User: The target is an antibiotic biosynthesis monooxygenase from Micrococcales, with this sequence: MFARVSTYQPGPGSSGAPTDDTVSRVLQLPGCLGIYYLLGKDNKSLSISLWEDQEALAGSEEAATKIRTETSAEQHMQILGVEEYEVLTRQLKG

The starting nanobody, numbered sequentially along its chain, is: QVQLVESGGGLVQAGGSLRLSCAASRRTDDILIMAWFRQAPGKEREFVAKILWALGGTTYGDSVKGRFTISRDKGKNTVYLQMDSLKPEDTAVYYCAAARGFGGGSLEEYYDYWGQGTQVTVSS

Co-folded model of the target and the binder:
């Protein structure tokens, strides 16, 4: 399991919340397992997308970049960084 | 649907203070952010302040920093704007807004719900 972590700076008036369309476009990419959007007190936000394997992560790069660039421009958000991770452990209660 | 209702607007002398309130008509468990915007006649809508509902972090527009304070009362589903050291330039209709987290669906990508506005007039 792999993750792509994107960090954003929303403009002062931006909510930083994704639209339903943005979320749906990411979830439809091959091998996407899910996505989290996080908002912090310091007016910074994160997206964490999860991918079933390294091939899915790599194969999604172009489409994910397009989605990120288009939605950030529409929502007046700056993209601060994009990083990729291998998930070492995942445990949820229940 | 959530309805947002502003109150507390009025006429005030320059240097005075007002406190605006915005109450949500229903429980707002899915509300992520509440905010204040303002619009003067012939001008574009301007961001004033926002507050993260759960975490309490605040952001202010440059024109109001140090003079205005946003706060919330989660138990009353209400956000407040304390406006001190008011200037004639603060004259506007003030709008309350709220953004949901995932599932909002609004193409006004900043905020899903808007109030009707309350008039603030600052006389010299």
């Amino acid at each position: 399991m792999f993750a792509r972590v994107s960090t954003y700076q929303p403009g002062p008036g931006s909510s930083g919340a994704p639209t339903d369309d943005t979320v749906s476009r990411v979830l439809q990419l091959p091998g996407c397992l899910g996505i989290y959007y996080l908002l912090g007190k310091d007016n910074k936000s994160l997206s964490i997308s999860l991918w079933e394997d390294q091939e899915a992560l790599a194969g999604s790069e172009e489409a994910a970049t397009k989605i990120r660039t288009e939605t950030s421009a529409e929502q007046h958000m700056q993209i601060l960084g994009v990083e990729e991770y291998e998930v070492l452990t995942r445990q949820l209660k229940g | 649907q959530v309805q947002l209702v502003e109150s507390g607007g009025g006429l005030v002398q320059a240097g005075g203070s007002l406190r605006l309130s915005c109450a949500a008509s229903r429980r707002t468990d899915d509300i992520l952010i509440m905010a204040w915007f303002r619009q003067a006649p012939g001008k574009e809508r301007e961001f004033v302040a926002k507050i993260l509902w759960a975490l309490g972090g605040t952001t202010y527009g440059d024109s109001v920093k140090g003079r205005f304070t946003i706060s919330r009362d989660k138990g009353k589903n209400t956000v407040y704007l304390q406006m001190d050291s008011l200037k004639p330039e603060d004259t506007a209709v003030y709008y309350c807004a709220a953004a949901r987290g995932f599932g909002g669906g609004s193409l006004e990508e900043y905020y899903d719900y808007w109030g009707q506005g309350t008039q603030v007039t600052v006389s010299s």

Advisor: Every structure and binding outcome discussed here is a computed prediction, not a measurement.

User: What happens if the nanobody's CDR3 takes Arg100 to Ser together with Gly103 to Leu?

Advisor: Computed binding goes down sharply. In the parent sequence, meaning the best design so far, Arg100 grazes the target's Ala17, and the Gly103 backbone hydrogen-bonds to the target's Asp20. The variant has no reliable placement on the target. Leucine may crowd that backbone contact, but this pair cannot separate the swaps.

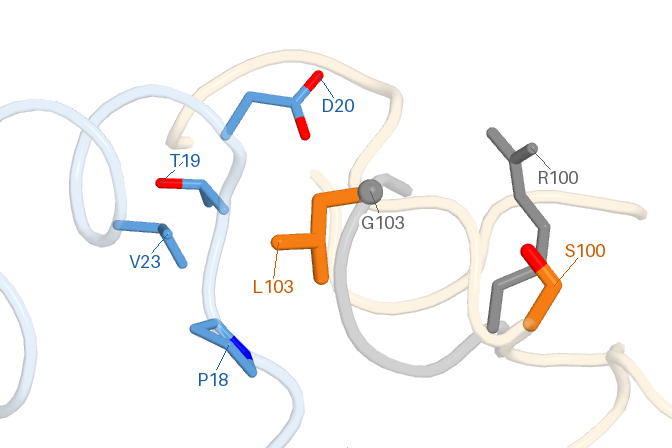
Gly103 to Leu and Arg100 to Ser near target Pro18, Thr19, Asp20 and Val23, with old side chains gray, new ones orange and target residues blue. In every panel, a dashed line is a polar contact in that particular model; the text counts only contacts that most of the models share.

User: What about Gly105 to Asp in the same loop?

Advisor: Predicted affinity is lower. Gly105 has no consistent target contact, and the variant's position is uncertain, so contacts don't explain this. The loop may need glycine's flexibility.

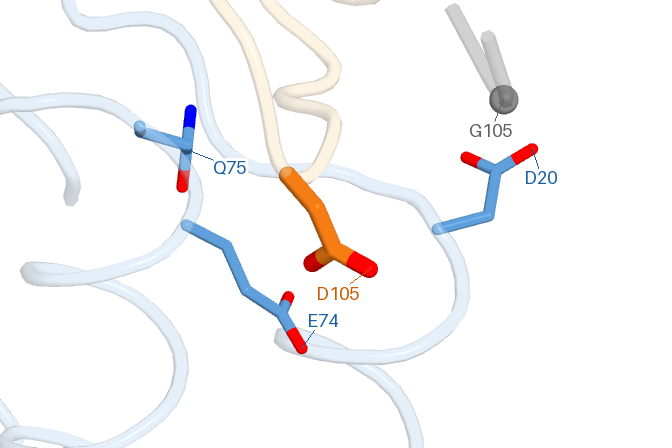
Gly105 to Asp, overlaid on the parent's pose, with target Asp20, Glu74 and Gln75.

User: And Leu32 to Asp in CDR1, with Gly104 to Ala in CDR3?

Advisor: The pair is predicted to be very damaging. Leu32 rests against the target's Leu39, while Gly104 only brushes its Asp20. No dependable complex emerges for the variant. Putting a charge against a hydrophobic side chain is a plausible cost, though neither swap is isolated.

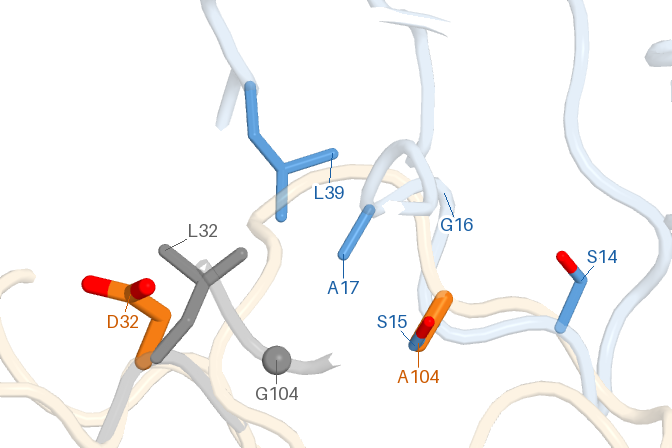
Leu32 to Asp and Gly104 to Ala, overlaid on the parent's pose, with target Ser14 through Ala17 and Leu39.

User: How does Gly103 to His fare alongside Tyr111 to Asn?

Advisor: That variant is a much poorer predicted binder. Both CDR3 residues have roles in the parent sequence: Gly103 bonds to target Asp20, and Tyr111 lies against target Ser15 while hydrogen-bonding to the backbone of target Gly13. Asparagine lacks tyrosine's ring and reach, but the variant's pose is unresolved and either swap could be responsible.

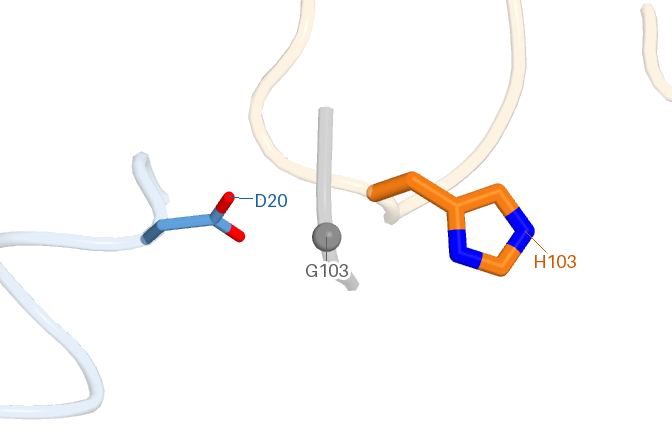
Gly103 to His, with target Asp20.

User: What does Arg100 to Gln do alone?

Advisor: Predicted affinity decreases. Arginine has only a glancing contact with target Ala17, and the glutamine variant cannot be placed with confidence. The contacts leave the cause open, although arginine's charge or length might support the loop.

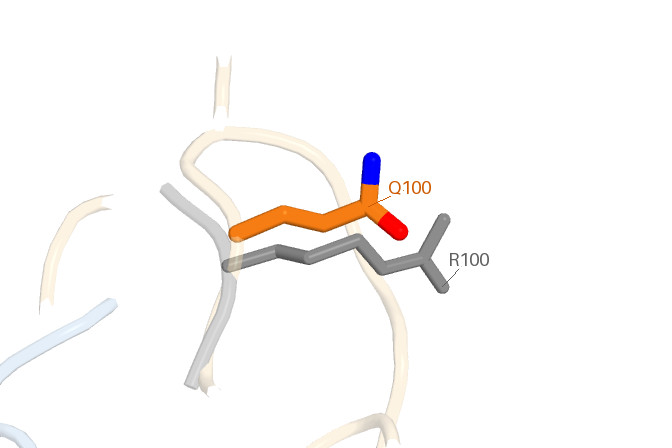
Arg100 to Gln, with no target residue close enough to draw.

User: In CDR2, what comes of Leu52 to Tyr?

Advisor: Computed binding goes down a long way. Leu52 nestles against the target's Leu39 and Lys41, whereas the tyrosine variant finds no convincing fit. A large, rigid ring may be too much for that space.

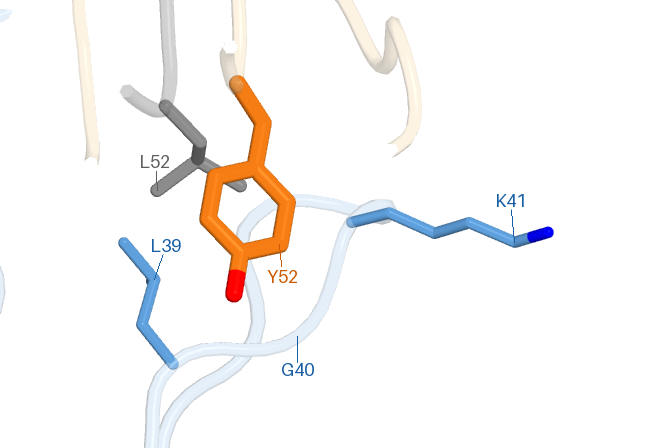
Leu52 to Tyr, with target Leu39, Gly40 and Lys41.

User: What about reversing a CDR3 charge with Glu109 to Lys?

Advisor: Predicted affinity is far lower. Glu109 only skims the target's Ser15, Gln75 and His76, and lysine leaves no trustworthy pose to compare. A positive charge may be unwelcome here, but such light contacts don't account for the size of the drop.

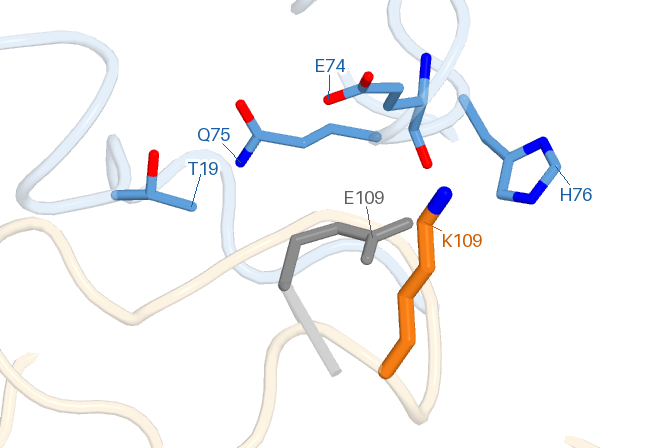
Glu109 to Lys, overlaid on the parent's pose, with target Thr19, Glu74, Gln75 and His76.

User: Suppose CDR2 takes both Leu55 to Asp and Gly57 to Trp?

Advisor: Together they are predicted to be severely damaging. Leu55 leans on the target's Lys41, which Gly57 just reaches. Aspartate could in principle pair with that lysine, but no reliable complex supports this. Lost nonpolar contact, added bulk or both could be the problem.

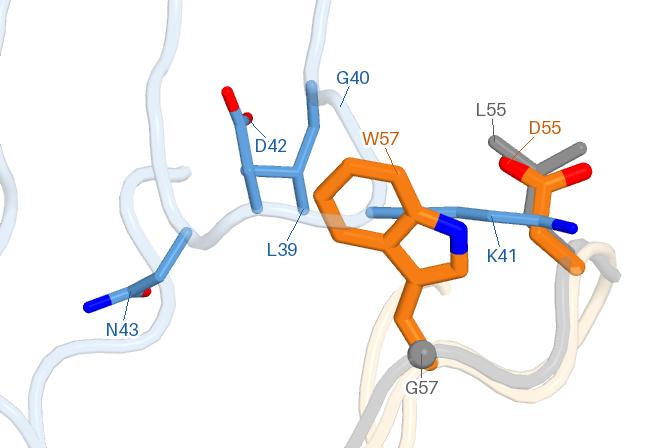
Gly57 to Trp and Leu55 to Asp, overlaid on the parent's pose, with target Leu39 through Asn43.

User: And Gly57 to Ala by itself?

Advisor: Predicted affinity decreases steeply. Glycine's contact with target Lys41 is faint, yet adding just a methyl group leaves the binding position uncertain. This suggests that CDR2 needs either the clearance or the backbone angles that glycine allows.

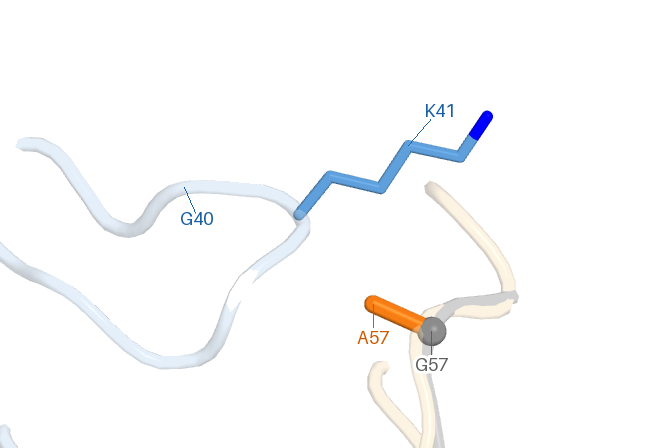
Gly57 to Ala, with target Gly40 and Lys41.

User: How about Ala99 to Glu, early in CDR3?

Advisor: This is a far poorer predicted binder. Ala99 lightly meets the target's Ser15, and the variant has no well-defined pose. A longer, charged side chain may not fit where the small alanine sits.

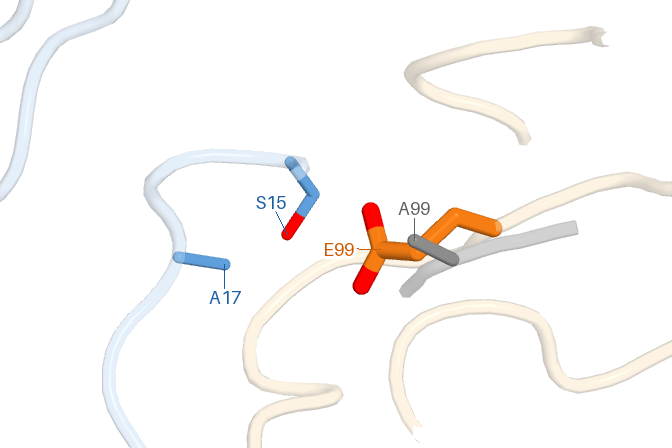
Ala99 to Glu, with target Ser15 and Ala17.

User: What happens with Leu52 to Gln plus Glu109 to Leu?

Advisor: Computed binding goes up, and this variant becomes the parent sequence. Gln52 keeps leucine's contacts with target Leu39 and Lys41 and adds a hydrogen bond to the backbone of target Gly40. Where Glu109 made only light contact, Leu109 settles against the target's Gly13, Ser14 and His76, and its backbone hydrogen-bonds with target Ser15. The binder's Lys50 loses its packing against target Pro12.

Glutamine offers a slim chain with a polar tip, which suits an exposed backbone, and uncharged leucine may let CDR3 approach more closely. Neither swap can be credited alone.

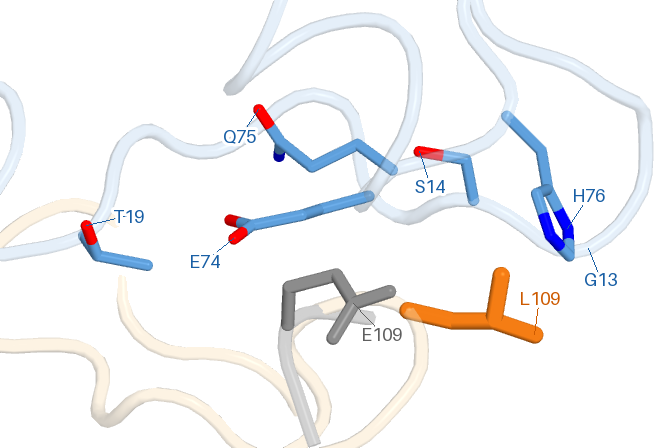
Glu109 to Leu, with target Gly13, Ser14, Thr19 and Glu74 through His76.

User: On that parent sequence, what does Gly103 to Arg do?

Advisor: The swap is predicted to be highly damaging. Glycine's backbone bonds to target Asp20, while the arginine variant has no credible placement, despite the opposite charges. With the earlier leucine and histidine variants, this single swap suggests that a bulky side chain here disrupts the close backbone approach.

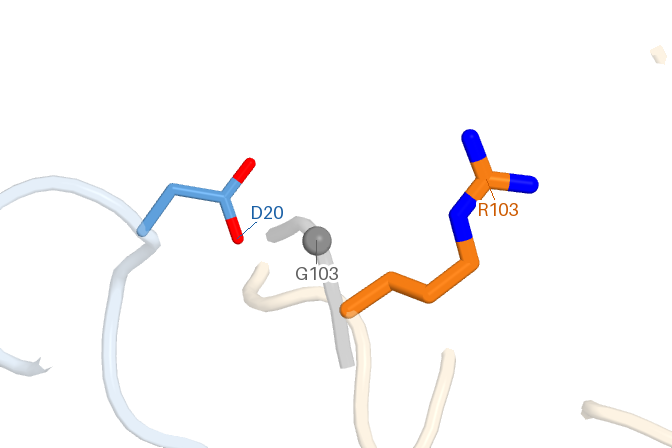
Gly103 to Arg, with target Asp20.

User: And Gly101 to Asn, nearby in CDR3?

Advisor: Predicted affinity is higher, so Asn101 is carried forward. Glycine brushes the target's Pro18, and asparagine brushes both Ala17 and Pro18. That small difference doesn't really explain the gain, which might come from the loop's shape.

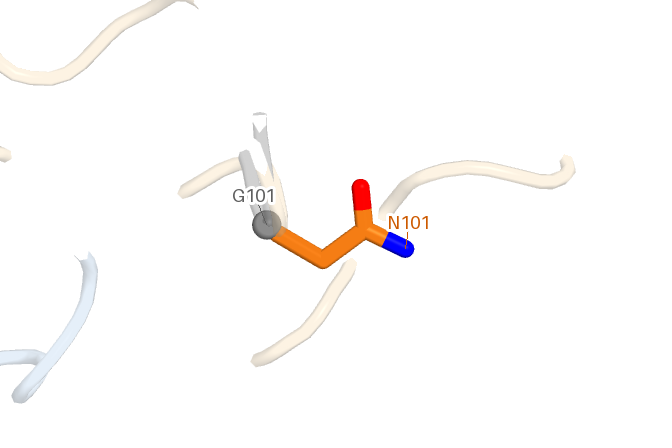
Gly101 to Asn, with no target residue within drawing range.

User: What about its neighbor, Phe102 to Leu?

Advisor: This is a better predicted binder and the new parent sequence. Phenylalanine has no lasting target contact, but leucine lies along the target's Pro18, Thr19 and Asp20. The binder's Gly103 now bonds to Asp20 backbone to backbone, replacing its earlier bond, and Leu109 gains backbone hydrogen bonding to target Ser15. The smaller, branched side chain seems to fit this stretch better than the ring.

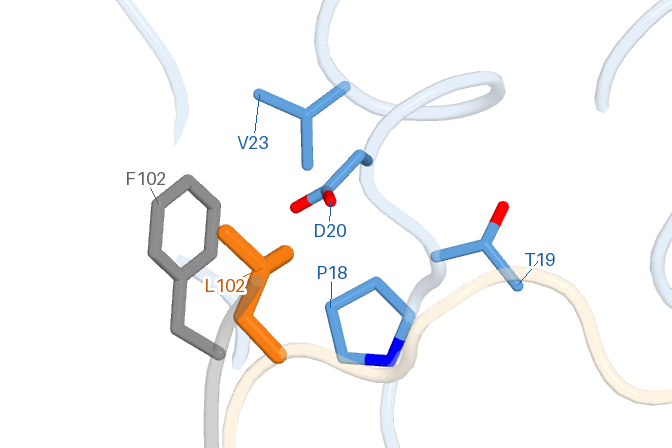
Phe102 to Leu, with target Pro18, Thr19, Asp20 and Val23.

User: How does Arg100 to Phe turn out?

Advisor: Computed binding goes down. Phenylalanine gives up arginine's light touch on target Ala17 and finds no steady partner. The binder's Leu32 also loses target Ala17 and Leu39, and Gln52 shifts its hydrogen bond from the backbone of target Gly40 to that of Leu39. New contacts from binder Phe37 to target Gly13, and from binder Lys50 to the backbone of target Gly11, apparently don't compensate.

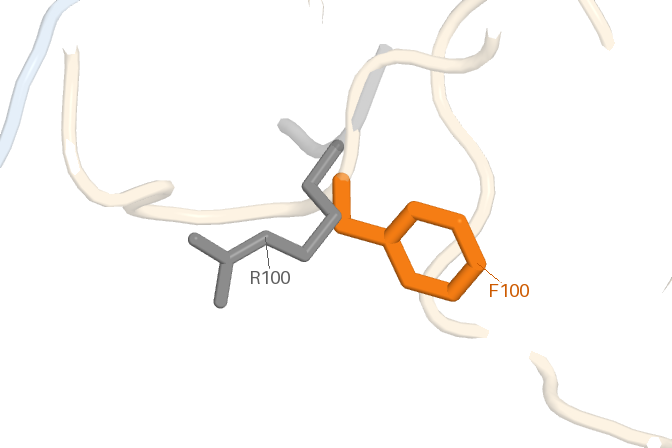
Arg100 to Phe, with no target residue near enough to show.

User: What follows from Gly104 to His?

Advisor: The swap is predicted to be advantageous and joins the parent sequence. Glycine only grazes the target's Asp20, whereas histidine hydrogen-bonds to it. Histidine's ring is a good hydrogen-bond donor for an acidic residue, which plausibly explains the gain.

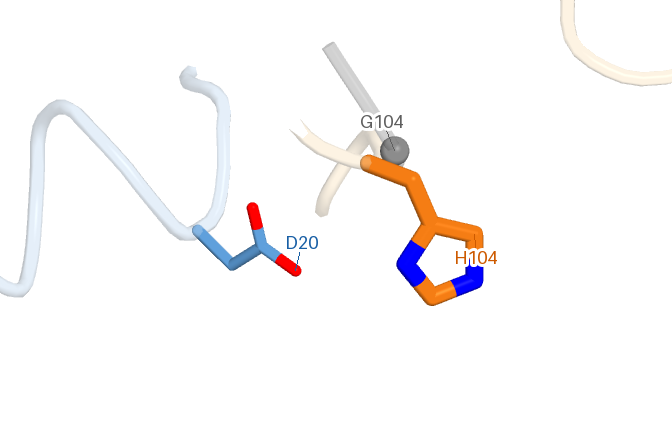
Gly104 to His, with target Asp20.

User: And Arg100 to Ile?

Advisor: Predicted affinity is lower. Isoleucine doesn't keep arginine's marginal contact with target Ala17, and the binder's Leu32 again comes away from target Ala17 and Leu39. Binder Leu102 trades target Pro18 for Val23, while Tyr111 picks up target Ser14. The repeated loss at Leu32 suggests that arginine helps indirectly, by positioning neighboring loops.

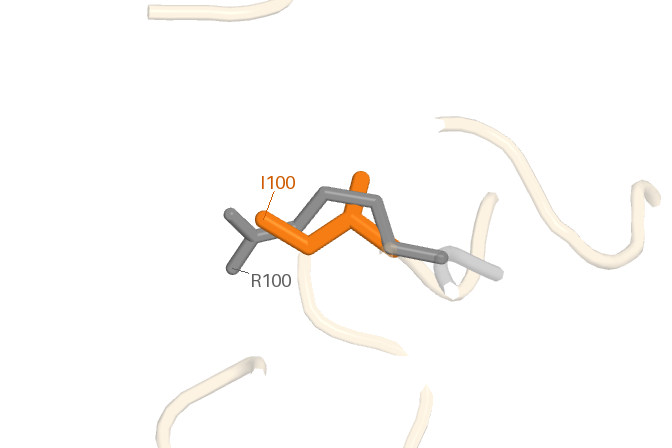
Arg100 to Ile, with no target residue close enough to appear.

User: What does Gly105 to Pro do?

Advisor: Predicted affinity decreases. In this parent sequence, Gly105 skims the target's Thr19 and Asp20. Proline sits against Thr19, but the binder's Leu102 loses its own contact there. As with aspartate at this position, the cost may be lost flexibility.

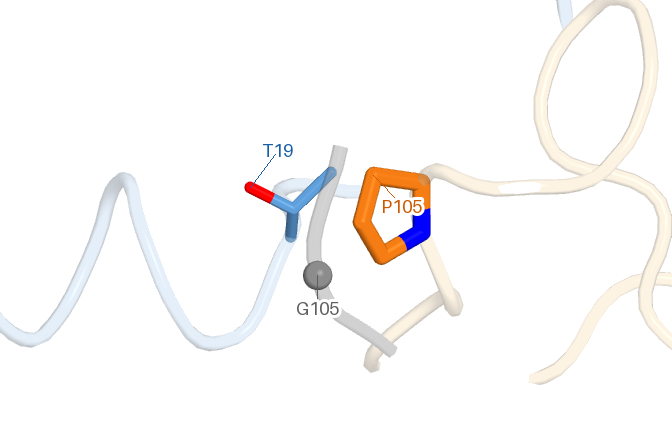
Gly105 to Pro beside target Thr19, with the old binder overlaid on the new pose.

User: Which design comes out best overall?

Advisor: It carries Leu52 to Gln, Gly101 to Asn, Phe102 to Leu, Gly104 to His and Glu109 to Leu. Its predicted affinity is far higher than the starting nanobody's, and its interface is modelled with confidence.

Its sequence is: QVQLVESGGGLVQAGGSLRLSCAASRRTDDILIMAWFRQAPGKEREFVAKIQWALGGTTYGDSVKGRFTISRDKGKNTVYLQMDSLKPEDTAVYYCAAARNLGHGSLELYYDYWGQGTQVTVSS

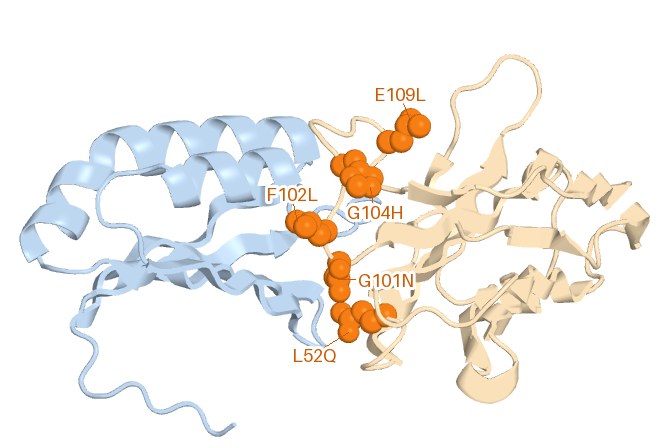
The whole final complex, with the target pale blue, the binder pale orange and side chains that differ from the start as orange spheres.

User: So what does this target want from a binder?

Advisor: The predictions favor a binder that hydrogen-bonds to the backbone of the target's loops and packs closely around them. Binder Lys50 bonds to the backbone of target Gly11, Pro12 and Ser14, and also to Asn43. The binder's Phe47 and Thr59 cover target Pro12, and its Ile33 and Tyr111 flank target Ser15, with Tyr111 also bonding to Gly13. Binder Tyr110 offers its backbone to Ser15 and rests on target Glu74 and Gln75. Most of these positions are never varied, so their roles are read from the model alone.

Along target Pro18 to Asp20, the predictions favor leucine at binder position 102, glycine at 103 for backbone pairing, and hydrogen-bonding histidine at 104. Asn101 is favored for less clear reasons. Around target Leu39 to Lys41, they favor the binder's nonpolar Leu32 and Leu55 and its slim, polar Gln52. Gln52 is supported only jointly with Leu109, which is not among the final model's steady contacts.

They also favor keeping the binder's Arg100, its small Ala99 and its glycines at 57 and 105, even though these make little contact. The changes to avoid are a large ring at 52, lysine at 109, bulk at 103 and, less certainly because the swaps come in pairs, aspartate at 32 or 55 and asparagine at 111.